# Tuning an antibody against a DUF86 protein

The target is a DUF86 domain-containing protein from Campylobacterota. Its binding site is mostly helical, with a short stretch of loop, and mixes acidic, basic and hydrophobic side chains.

Target sequence: MDKANISELIHFILQSIHLIKERFAPINSSDDFLANNDGLMRLDAISMRLQSIGEALKNIDKKERDFLLQVADKTYWSKIIKTREILTHHYIDIDAETIYDICSEKLDELEDNILKLQSKL

Starting antibody Fv: VH: QVQLQQSGPRLVRPSQTLSLTCAISGDSDPKRAKYDSWIRQSPSRGLEWLGRTETSAWGVNYYAVSVKSRITVNPDTSRNQFTLQLNSVTPEDTALYYCARRLGTRRRSGGFDYWGQGTLVTVSS VL: QSALTQPASVSGSPGQSITISCTGTSSDVLSLNTLSWYQQHPDKAPKVLLYDVSKRASGVSSRFSGSKSGNTASLTISGLQAEDQADYHCSSRTKSGLWVFGGGTKLTVL

Co-folded model of the target and the binder:
């Protein structure tokens, strides 16, 4: 088991969650992302950080098959990892509604699951 | 192109669970979020959005306040379907039920671009 | 009762223009930035005409246009035709991520 590399990826994900929460703090609806340049900058920054989380999770899954499954099922992780497909087409469709929903409804659960994974190291 | 085909019972007894399935065929843009909803229509209430799931990304569900305690919308991405379960139905749940798909957009939200054919469900003894 | 209010009916003659209003009645829908319009013929599913206030769906005639001012959105049908006789529904996303529909407007073409 490559504990040091997985630990670094977990730390990166936890730091990324905190940064997303800071950038999301003044956003009260998906419309706020689109209302002005500050909202758009926050949308872009959060989107890039969510992509990076998906990459880090994919890399953990490559290094240690089934490690993620200790905490949540395959469907849960697969949806997070595959969110990258939506976000990588930012020239066509950065979906403010999806980003808002993730930030408002899913970050606490993700953080908790990542902390549980950290305890399994 | 994209088609939504509904299936499920047309008669349900009071206190039972109403279950409907929406099967989706054709090519939706695989890189856009897909917001899949159940919407019902009755003479007394008109069109009423009930709830939705999101099937292509992280998967946040929302439900109308009026049915939130009784409703579940479940994606089945392996079969390209999604289902409605509405528990503890009463005659007031008698309506024409539609499934509908809305595609994610950079703009505000888009609209309900694709609709099923509708299923008239009667809740009666 | 609905968070979106529409007139119950409107009428017009072939060739004229008519406007159908949709008014937000609660704080949840006052912006109307996500307002969409649907046409429904008897025994048919609704069909999207416009979304995000003024954007026409694919294949929808330029005779259909949309706008908003304050808390009221408007659907305008120019060059009215007999086949425009239908029910028209507005819908909006709420601040909390839900959707609501207006009560619908029956358009009669005389």
């Amino acid at each position: 088991m490559d504990k040091a590399n997985i630990s670094e990826l977990i730390h990166f994900i936890l730091q990324s969650i905190h940064l997303i929460k800071e950038r999301f703090a003044p956003i009260n609806s998906s419309d706020d992302f689109l209302a002005n340049n500050d909202g758009l900058m926050r949308l872009d920054a959060i989107s890039m950080r969510l992509q990076s989380i998906g990459e880090a999770l994919k890399n953990i899954d490559k290094k240690e098959r089934d490690f993620l499954l200790q905490v949540a099922d395959k469907t849960y992780w697969s949806k997070i990892i595959k969110t990258r497909e939506i976000l990588t087409h930012h020239y066509i469709d950065i979906d403010a509604e999806t980003i808002y929903d993730i930030c408002s409804e899913k970050l606490d659960e993700l953080e908790d699951n990542i902390l549980k994974l950290q305890s399994k190291l | 192109q994209v088609q939504l085909q509904q299936s499920g019972p047309r008669l349900v007894r009071p206190s039972q669970t109403l279950s409907l399935t929406c099967a989706i065929s054709g090519d939706s843009d695989p890189k856009r979020a897909k917001y899949d909803s159940w919407i019902r229509q009755s003479p007394s209430r008109g069109l009423e959005w009930l709830g939705r799931t999101e099937t292509s990304a992280w998967g946040v569900n929302y439900y109308a306040v009026s049915v939130k305690s009784r409703i579940t919308v479940n994606p089945d991405t392996s079969r390209n379907q999604f289902t409605l379960q509405l528990n503890s139905v009463t005659p007031e749940d008698t309506a024409l039920y539609y499934c509908a798909r809305r595609l994610g957009t950079r703009r505000r939200s888009g609209g309900f671009d694709y609709w099923g054919q509708g299923t008239l469900v009667t809740v009666s003894s | 009762q609905s968070a979106l209010t529409q007139p119950a009916s409107v009428s017009g003659s072939p060739g004229q223009s008519i406007t159908i209003s949709c008014t937000g009645t609660s704080s949840d829908v006052l912006s109307l930035n996500t307002l969409s319009w649907y046409q429904q013929h008897p025994d048919k599913a609704p069909k999207v005409l416009l979304y995000d206030v003024s954007k026409r769906a694919s294949g929808v005639s330029s005779r259909f246009s949309g706008s908003k001012s304050g808390n009221t959105a408007s659907l305008t049908i120019s060059g009215l035709q007999a086949e425009d006789q239908a029910d028209y529904h507005c819908s909006s996303r709420t601040k909390s991520g839900l959707w609501v529909f207006g009560g619908g407007t029956k358009l009669t073409v005389l």

All structures and binding changes here are computational predictions, not experimental observations. Numbering runs sequentially along each chain rather than following an antibody scheme. Each design is made from and compared with the baseline, the best design so far.

## 1. Heavy-chain W58F and V60F

What happens when W58F and V60F put phenylalanines into CDR-H2?

Computed binding goes down sharply, and the starting design remains the baseline. Heavy-chain Trp58 rests against target Ile80, Ile102, Lys106 and Leu110, while Val60 meets target Asp101, Glu105 and Lys106. The mutant cannot be placed reliably on the target, so its contacts offer no explanation.

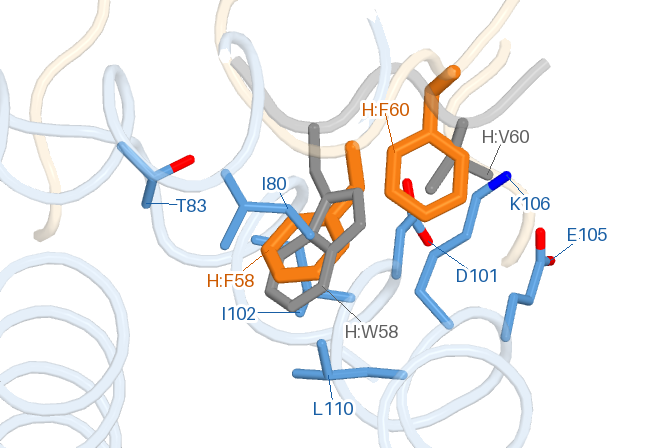
Heavy-chain W58F and V60F, with old side chains in gray, new ones in orange and target residues, including Ile80, Ile102 and Lys106, in blue. Each close-up shows one of several predicted models, with close polar atoms joined by dashes; a bond that most other predictions lack is treated as absent in the text.

## 2. Heavy-chain T105G

How does removing a CDR-H3 side chain with T105G affect binding?

The mutation is predicted to boost binding and is carried forward. Heavy-chain Thr105 only grazes target Ile94 and Asp95, and glycine makes similarly faint contact from target Asp93 to Ala96. These contacts do not explain the gain, though glycine's flexibility may help the loop settle.

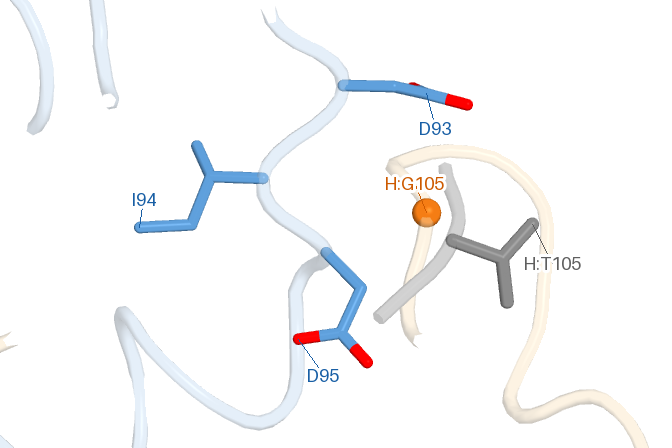
Heavy-chain T105G beside target Asp93, Ile94 and Asp95.

## 3. Heavy-chain V60L

What does the longer side chain of V60L do?

It is computed to be unfavorable, so valine stays. Leucine keeps valine's contacts with target Asp101 and Lys106 but loses Glu105. Elsewhere, heavy-chain Arg107 gains contact with target Leu40, while heavy-chain Tyr35 loses its packing against target Glu97 and its hydrogen bond to the Thr98 backbone. The added bulk may shift the interface.

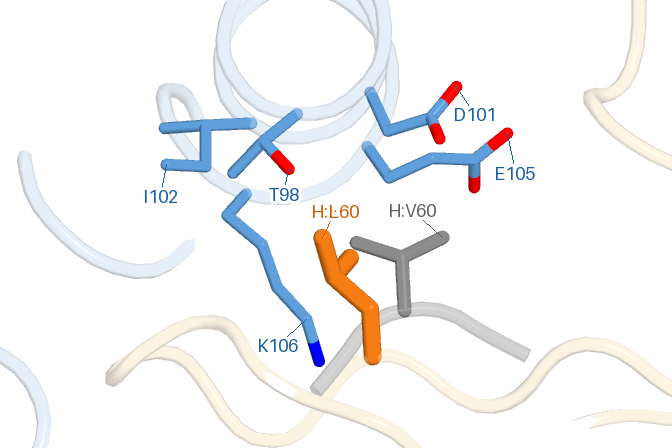
Heavy-chain V60L with target Asp101, Glu105 and Lys106.

## 4. Heavy-chain A33F and Y35K

How does CDR-H1 fare with A33F and Y35K together?

This design is a better predicted binder and becomes the baseline. Heavy-chain Ala33 hardly reaches target Thr98, whereas Phe33 lies against target Thr83, Ile86, Leu87, Asp95 and Thr98. Heavy-chain Tyr35 hydrogen-bonds to target Asp95 and Thr98; lysine keeps the Thr98 bond and forms salt bridges with Asp95 and Glu97.

Heavy-chain Ala57 also gains contact with target Thr83, and the heavy-chain Trp58 backbone gains hydrogen bonds to target Lys79 and Thr83. A ring on a hydrophobic patch and a positive charge beside acids both make chemical sense, but this design cannot divide the credit.

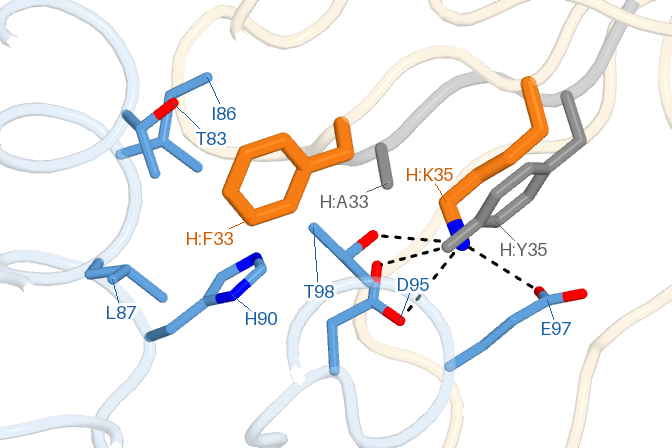
Heavy-chain A33F and Y35K among target Ile86, Leu87, Asp95, Glu97 and Thr98.

## 5. Heavy-chain K35Y and V60A

What if K35Y restores the tyrosine while V60A shortens the valine?

The pair is predicted to diminish binding greatly, and neither mutation is kept. Heavy-chain Tyr35 now finds no stable contact, giving up lysine's links to target Asp95, Glu97 and Thr98. Heavy-chain Ala60 still meets target Asp101 and Glu105 but misses Lys106. Lost charge pairing and lost packing may both contribute.

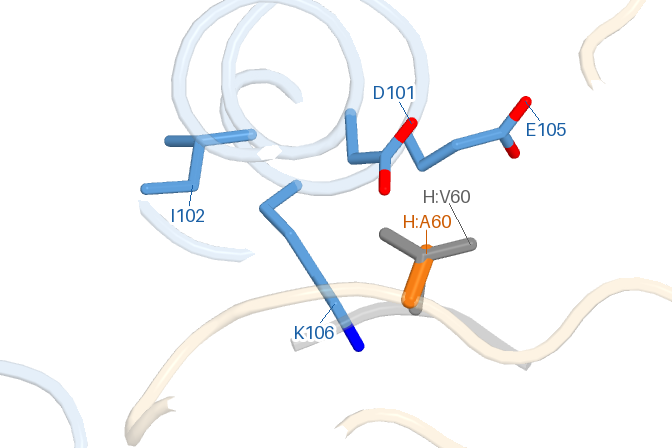
Heavy-chain V60A near target Asp101, Glu105 and Lys106.

## 6. Heavy-chain R52N

What follows when R52N takes a positive charge out of CDR-H2?

Computed binding goes up, and the mutation joins the baseline. Heavy-chain Arg52 forms salt bridges with target Glu97 and Asp101, whereas asparagine has no lasting target contact, so the local contacts do not explain the gain.

Elsewhere, the heavy-chain Glu54 backbone gains a hydrogen bond to target Lys79, and heavy-chain Ser109 bonds to target Glu97, although some CDR-H2 packing is lost. Removing the bulky arginine may let its neighbors fit better.

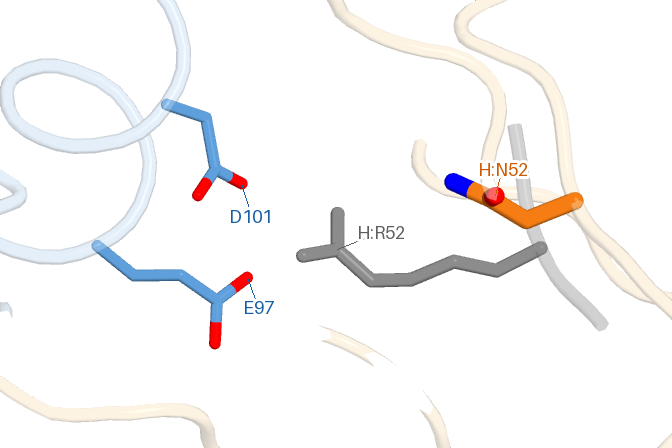
Heavy-chain R52N with target Glu97 and Asp101.

## 7. Heavy-chain F33P

How does F33P, which trades an aromatic ring for proline, turn out?

It is predicted to be very harmful, and the baseline stands. Of the target patch that heavy-chain Phe33 covers, proline retains only Ile86. Backbone hydrogen bonds from heavy-chain Lys31 to target His90, and from heavy-chain Glu54 and Trp58 to target Lys79, also disappear. Proline probably covers too little surface and may distort the loop.

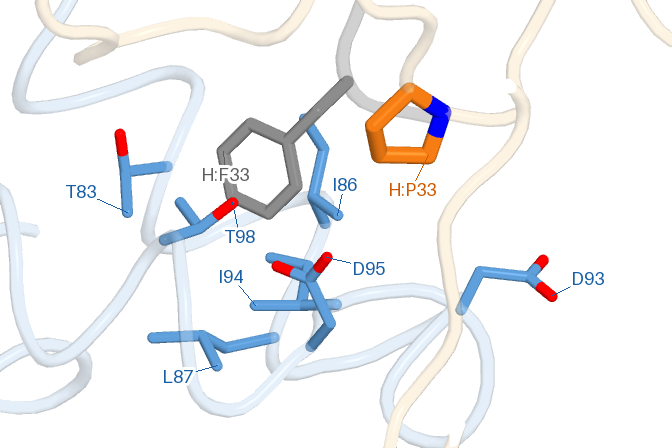
Heavy-chain F33P beside target Thr83, Ile86, Leu87, Asp95 and Thr98.

## 8. Heavy-chain W58M and V60L

What comes of combining W58M with V60L?

The result is a far poorer predicted binder and is set aside. Heavy-chain Met58 touches target Lys79, Ile80 and Ile102, but lacks tryptophan's reach to Lys106 and Leu110 and its backbone hydrogen bonds. Heavy-chain Leu60 gains a backbone hydrogen bond to target Asp101 but loses Lys106. Methionine may be a poor substitute for the broad ring, though V60L, unfavorable alone in design 3, may share the blame.

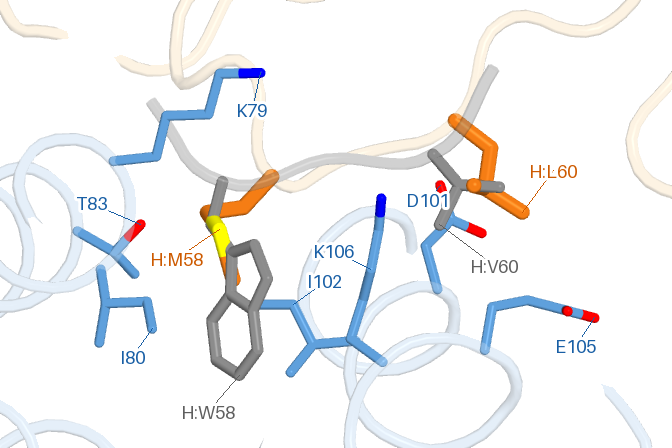
Heavy-chain W58M and V60L with target Lys79, Ile80, Asp101, Ile102 and Lys106.

## 9. Heavy-chain K31N and V60L

Which way does binding move when K31N accompanies V60L?

Computed binding goes down, leaving the baseline unchanged. Heavy-chain Asn31 stays against target His89 but loses the backbone hydrogen bond to His90. Heavy-chain Leu60 keeps valine's partners this time, while heavy-chain Glu54 loses its bond to target Lys79. The missing hydrogen bonds may explain the decline, but the mutations' effects cannot be separated.

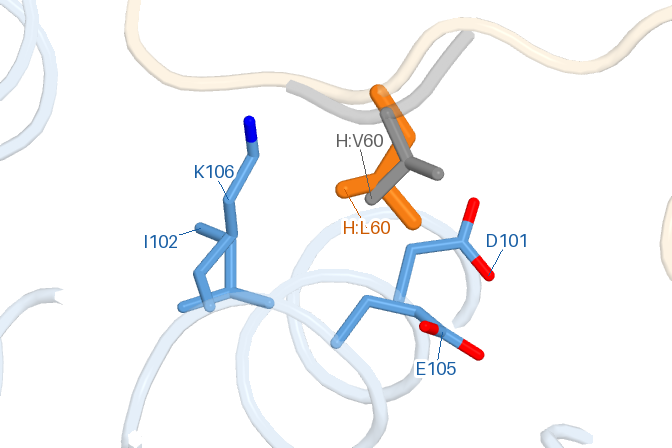
Heavy-chain V60L alongside target Asp101, Ile102, Glu105 and Lys106.

## 10. Heavy-chain R32M and R102Q

What is the effect of replacing arginines with neutral residues through R32M and R102Q?

Together they are predicted to diminish binding, so both arginines stay. Heavy-chain position 32 only brushes the target with either side chain. Heavy-chain Arg102 forms a salt bridge with target Glu97, whereas glutamine holds no steady contact. Heavy-chain Lys35 and light-chain Arg93 also lose their bridges to Glu97, with Lys35 turning to target Asp101. Weaker charge pairing around Glu97 is a plausible cause.

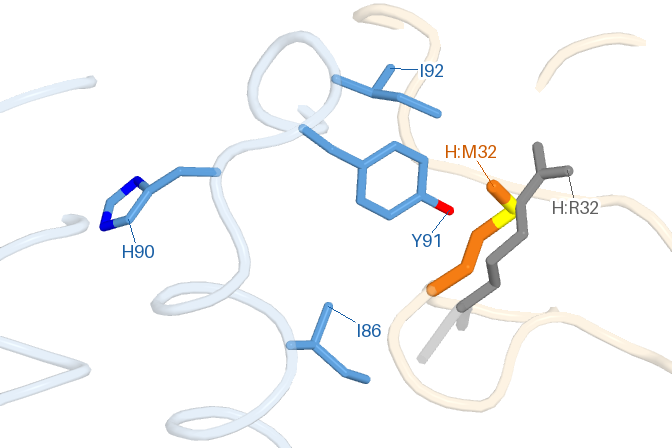
Heavy-chain R32M near target Ile86, His90, Tyr91 and Ile92.

## 11. Light-chain R93Y

How does the interface respond to R93Y in CDR-L3?

The mutation is computed to be unfavorable and is dropped. Light-chain Arg93 lies against target Glu97 and forms salt bridges with it and Asp101. Tyrosine preserves the packing but not the bridges, suggesting that the charge matters here.

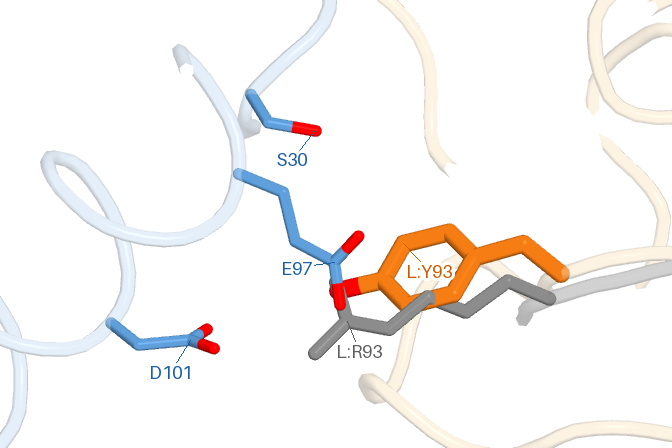
Light-chain R93Y with target Ser30, Glu97 and Asp101.

## 12. Heavy-chain A57I

What happens when A57I adds hydrophobic bulk to CDR-H2?

Computed binding goes down steeply, so alanine is retained. Heavy-chain Ala57 sits against target Lys82, while isoleucine merely skims target Lys79, Lys82, Thr83, Ile86 and Thr98. The branched side chain may be too large to sit as closely as alanine does.

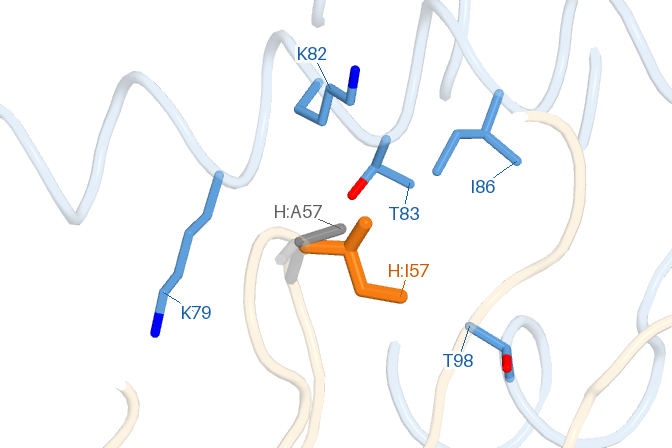
Heavy-chain A57I among target Lys79, Lys82, Thr83 and Ile86.

## 13. Heavy-chain F33A

What does returning to the starting alanine with F33A do?

It is predicted to be strongly harmful, and phenylalanine stays. Heavy-chain Ala33 loses target Thr83, Ile86 and Leu87 and has only glancing contact with Asp95 and Thr98. This reversal isolates position 33 and, together with F33P, suggests that covering this patch is important.

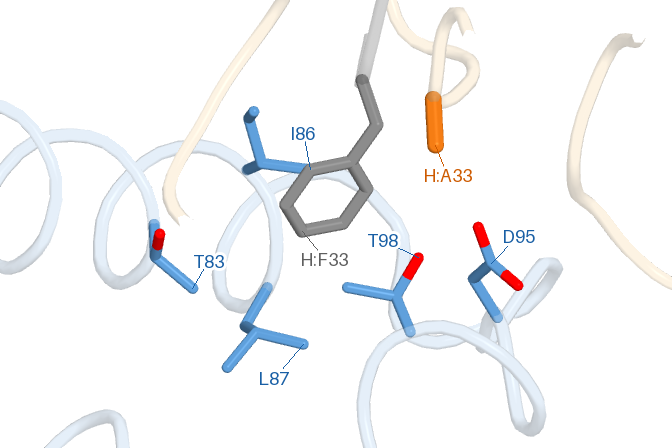
Heavy-chain F33A with target Thr83, Ile86, Leu87, Asp95 and Thr98.

## 14. Heavy-chain R102H

How does histidine compare with arginine in R102H?

It makes a much poorer predicted binder, and the baseline holds. Heavy-chain His102 loses the salt bridge to target Glu97 and finds no stable replacement. Heavy-chain Arg106 gains contact with target Ile92, but CDR-H1 loses links to target Thr83, His90 and Thr98. Like glutamine, histidine probably lacks the reach and dependable positive charge that suit this position.

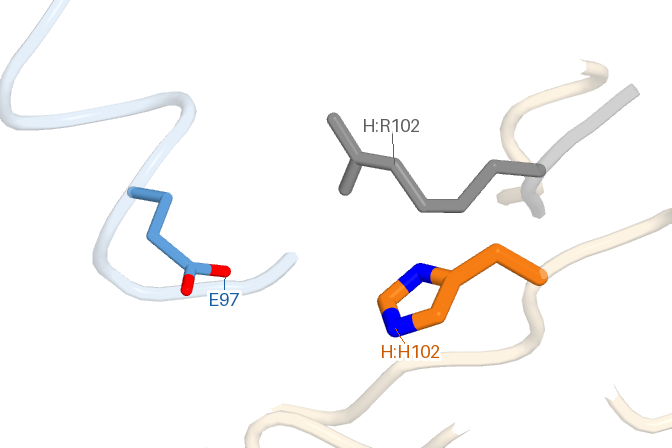
Heavy-chain R102H and target Glu97.

## The resulting antibody

The best design overall is design 6, which carries heavy-chain A33F, Y35K, R52N and T105G. It is a far better predicted binder than the starting antibody.

Final sequence: VH: QVQLQQSGPRLVRPSQTLSLTCAISGDSDPKRFKKDSWIRQSPSRGLEWLGNTETSAWGVNYYAVSVKSRITVNPDTSRNQFTLQLNSVTPEDTALYYCARRLGGRRRSGGFDYWGQGTLVTVSS VL: QSALTQPASVSGSPGQSITISCTGTSSDVLSLNTLSWYQQHPDKAPKVLLYDVSKRASGVSSRFSGSKSGNTASLTISGLQAEDQADYHCSSRTKSGLWVFGGGTKLTVL

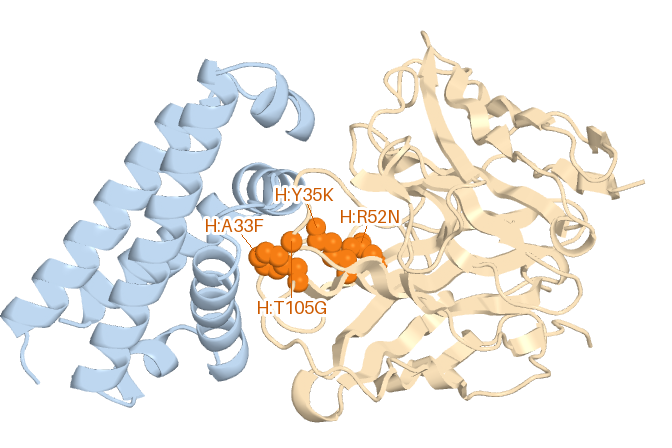
The whole final complex, with the target in pale blue, the antibody in pale orange and side chains that differ from the start as orange spheres.

## What this target wants from a binder

The predictions favor large aromatic side chains on the target's hydrophobic patches. Heavy-chain Phe33 covers target Ile86 and Leu87, and heavy-chain Trp58 spans target Ile80, Ile102, Lys106 and Leu110. The case for Phe33 is cleaner, because Trp58 is only changed together with Val60.

They also favor positive charges facing target Asp95, Glu97 and Asp101, supplied by heavy-chain Arg102, light-chain Arg93 and probably heavy-chain Lys35. Not every salt bridge helps, since neutral asparagine is preferred to arginine at heavy-chain position 52.

Compact residues fare best at heavy-chain Ala57, Val60 and Gly105. The models argue against adding bulk at heavy-chain positions 57 and 60, shrinking the aromatic anchors, or removing the charge from heavy-chain Arg102 or light-chain Arg93.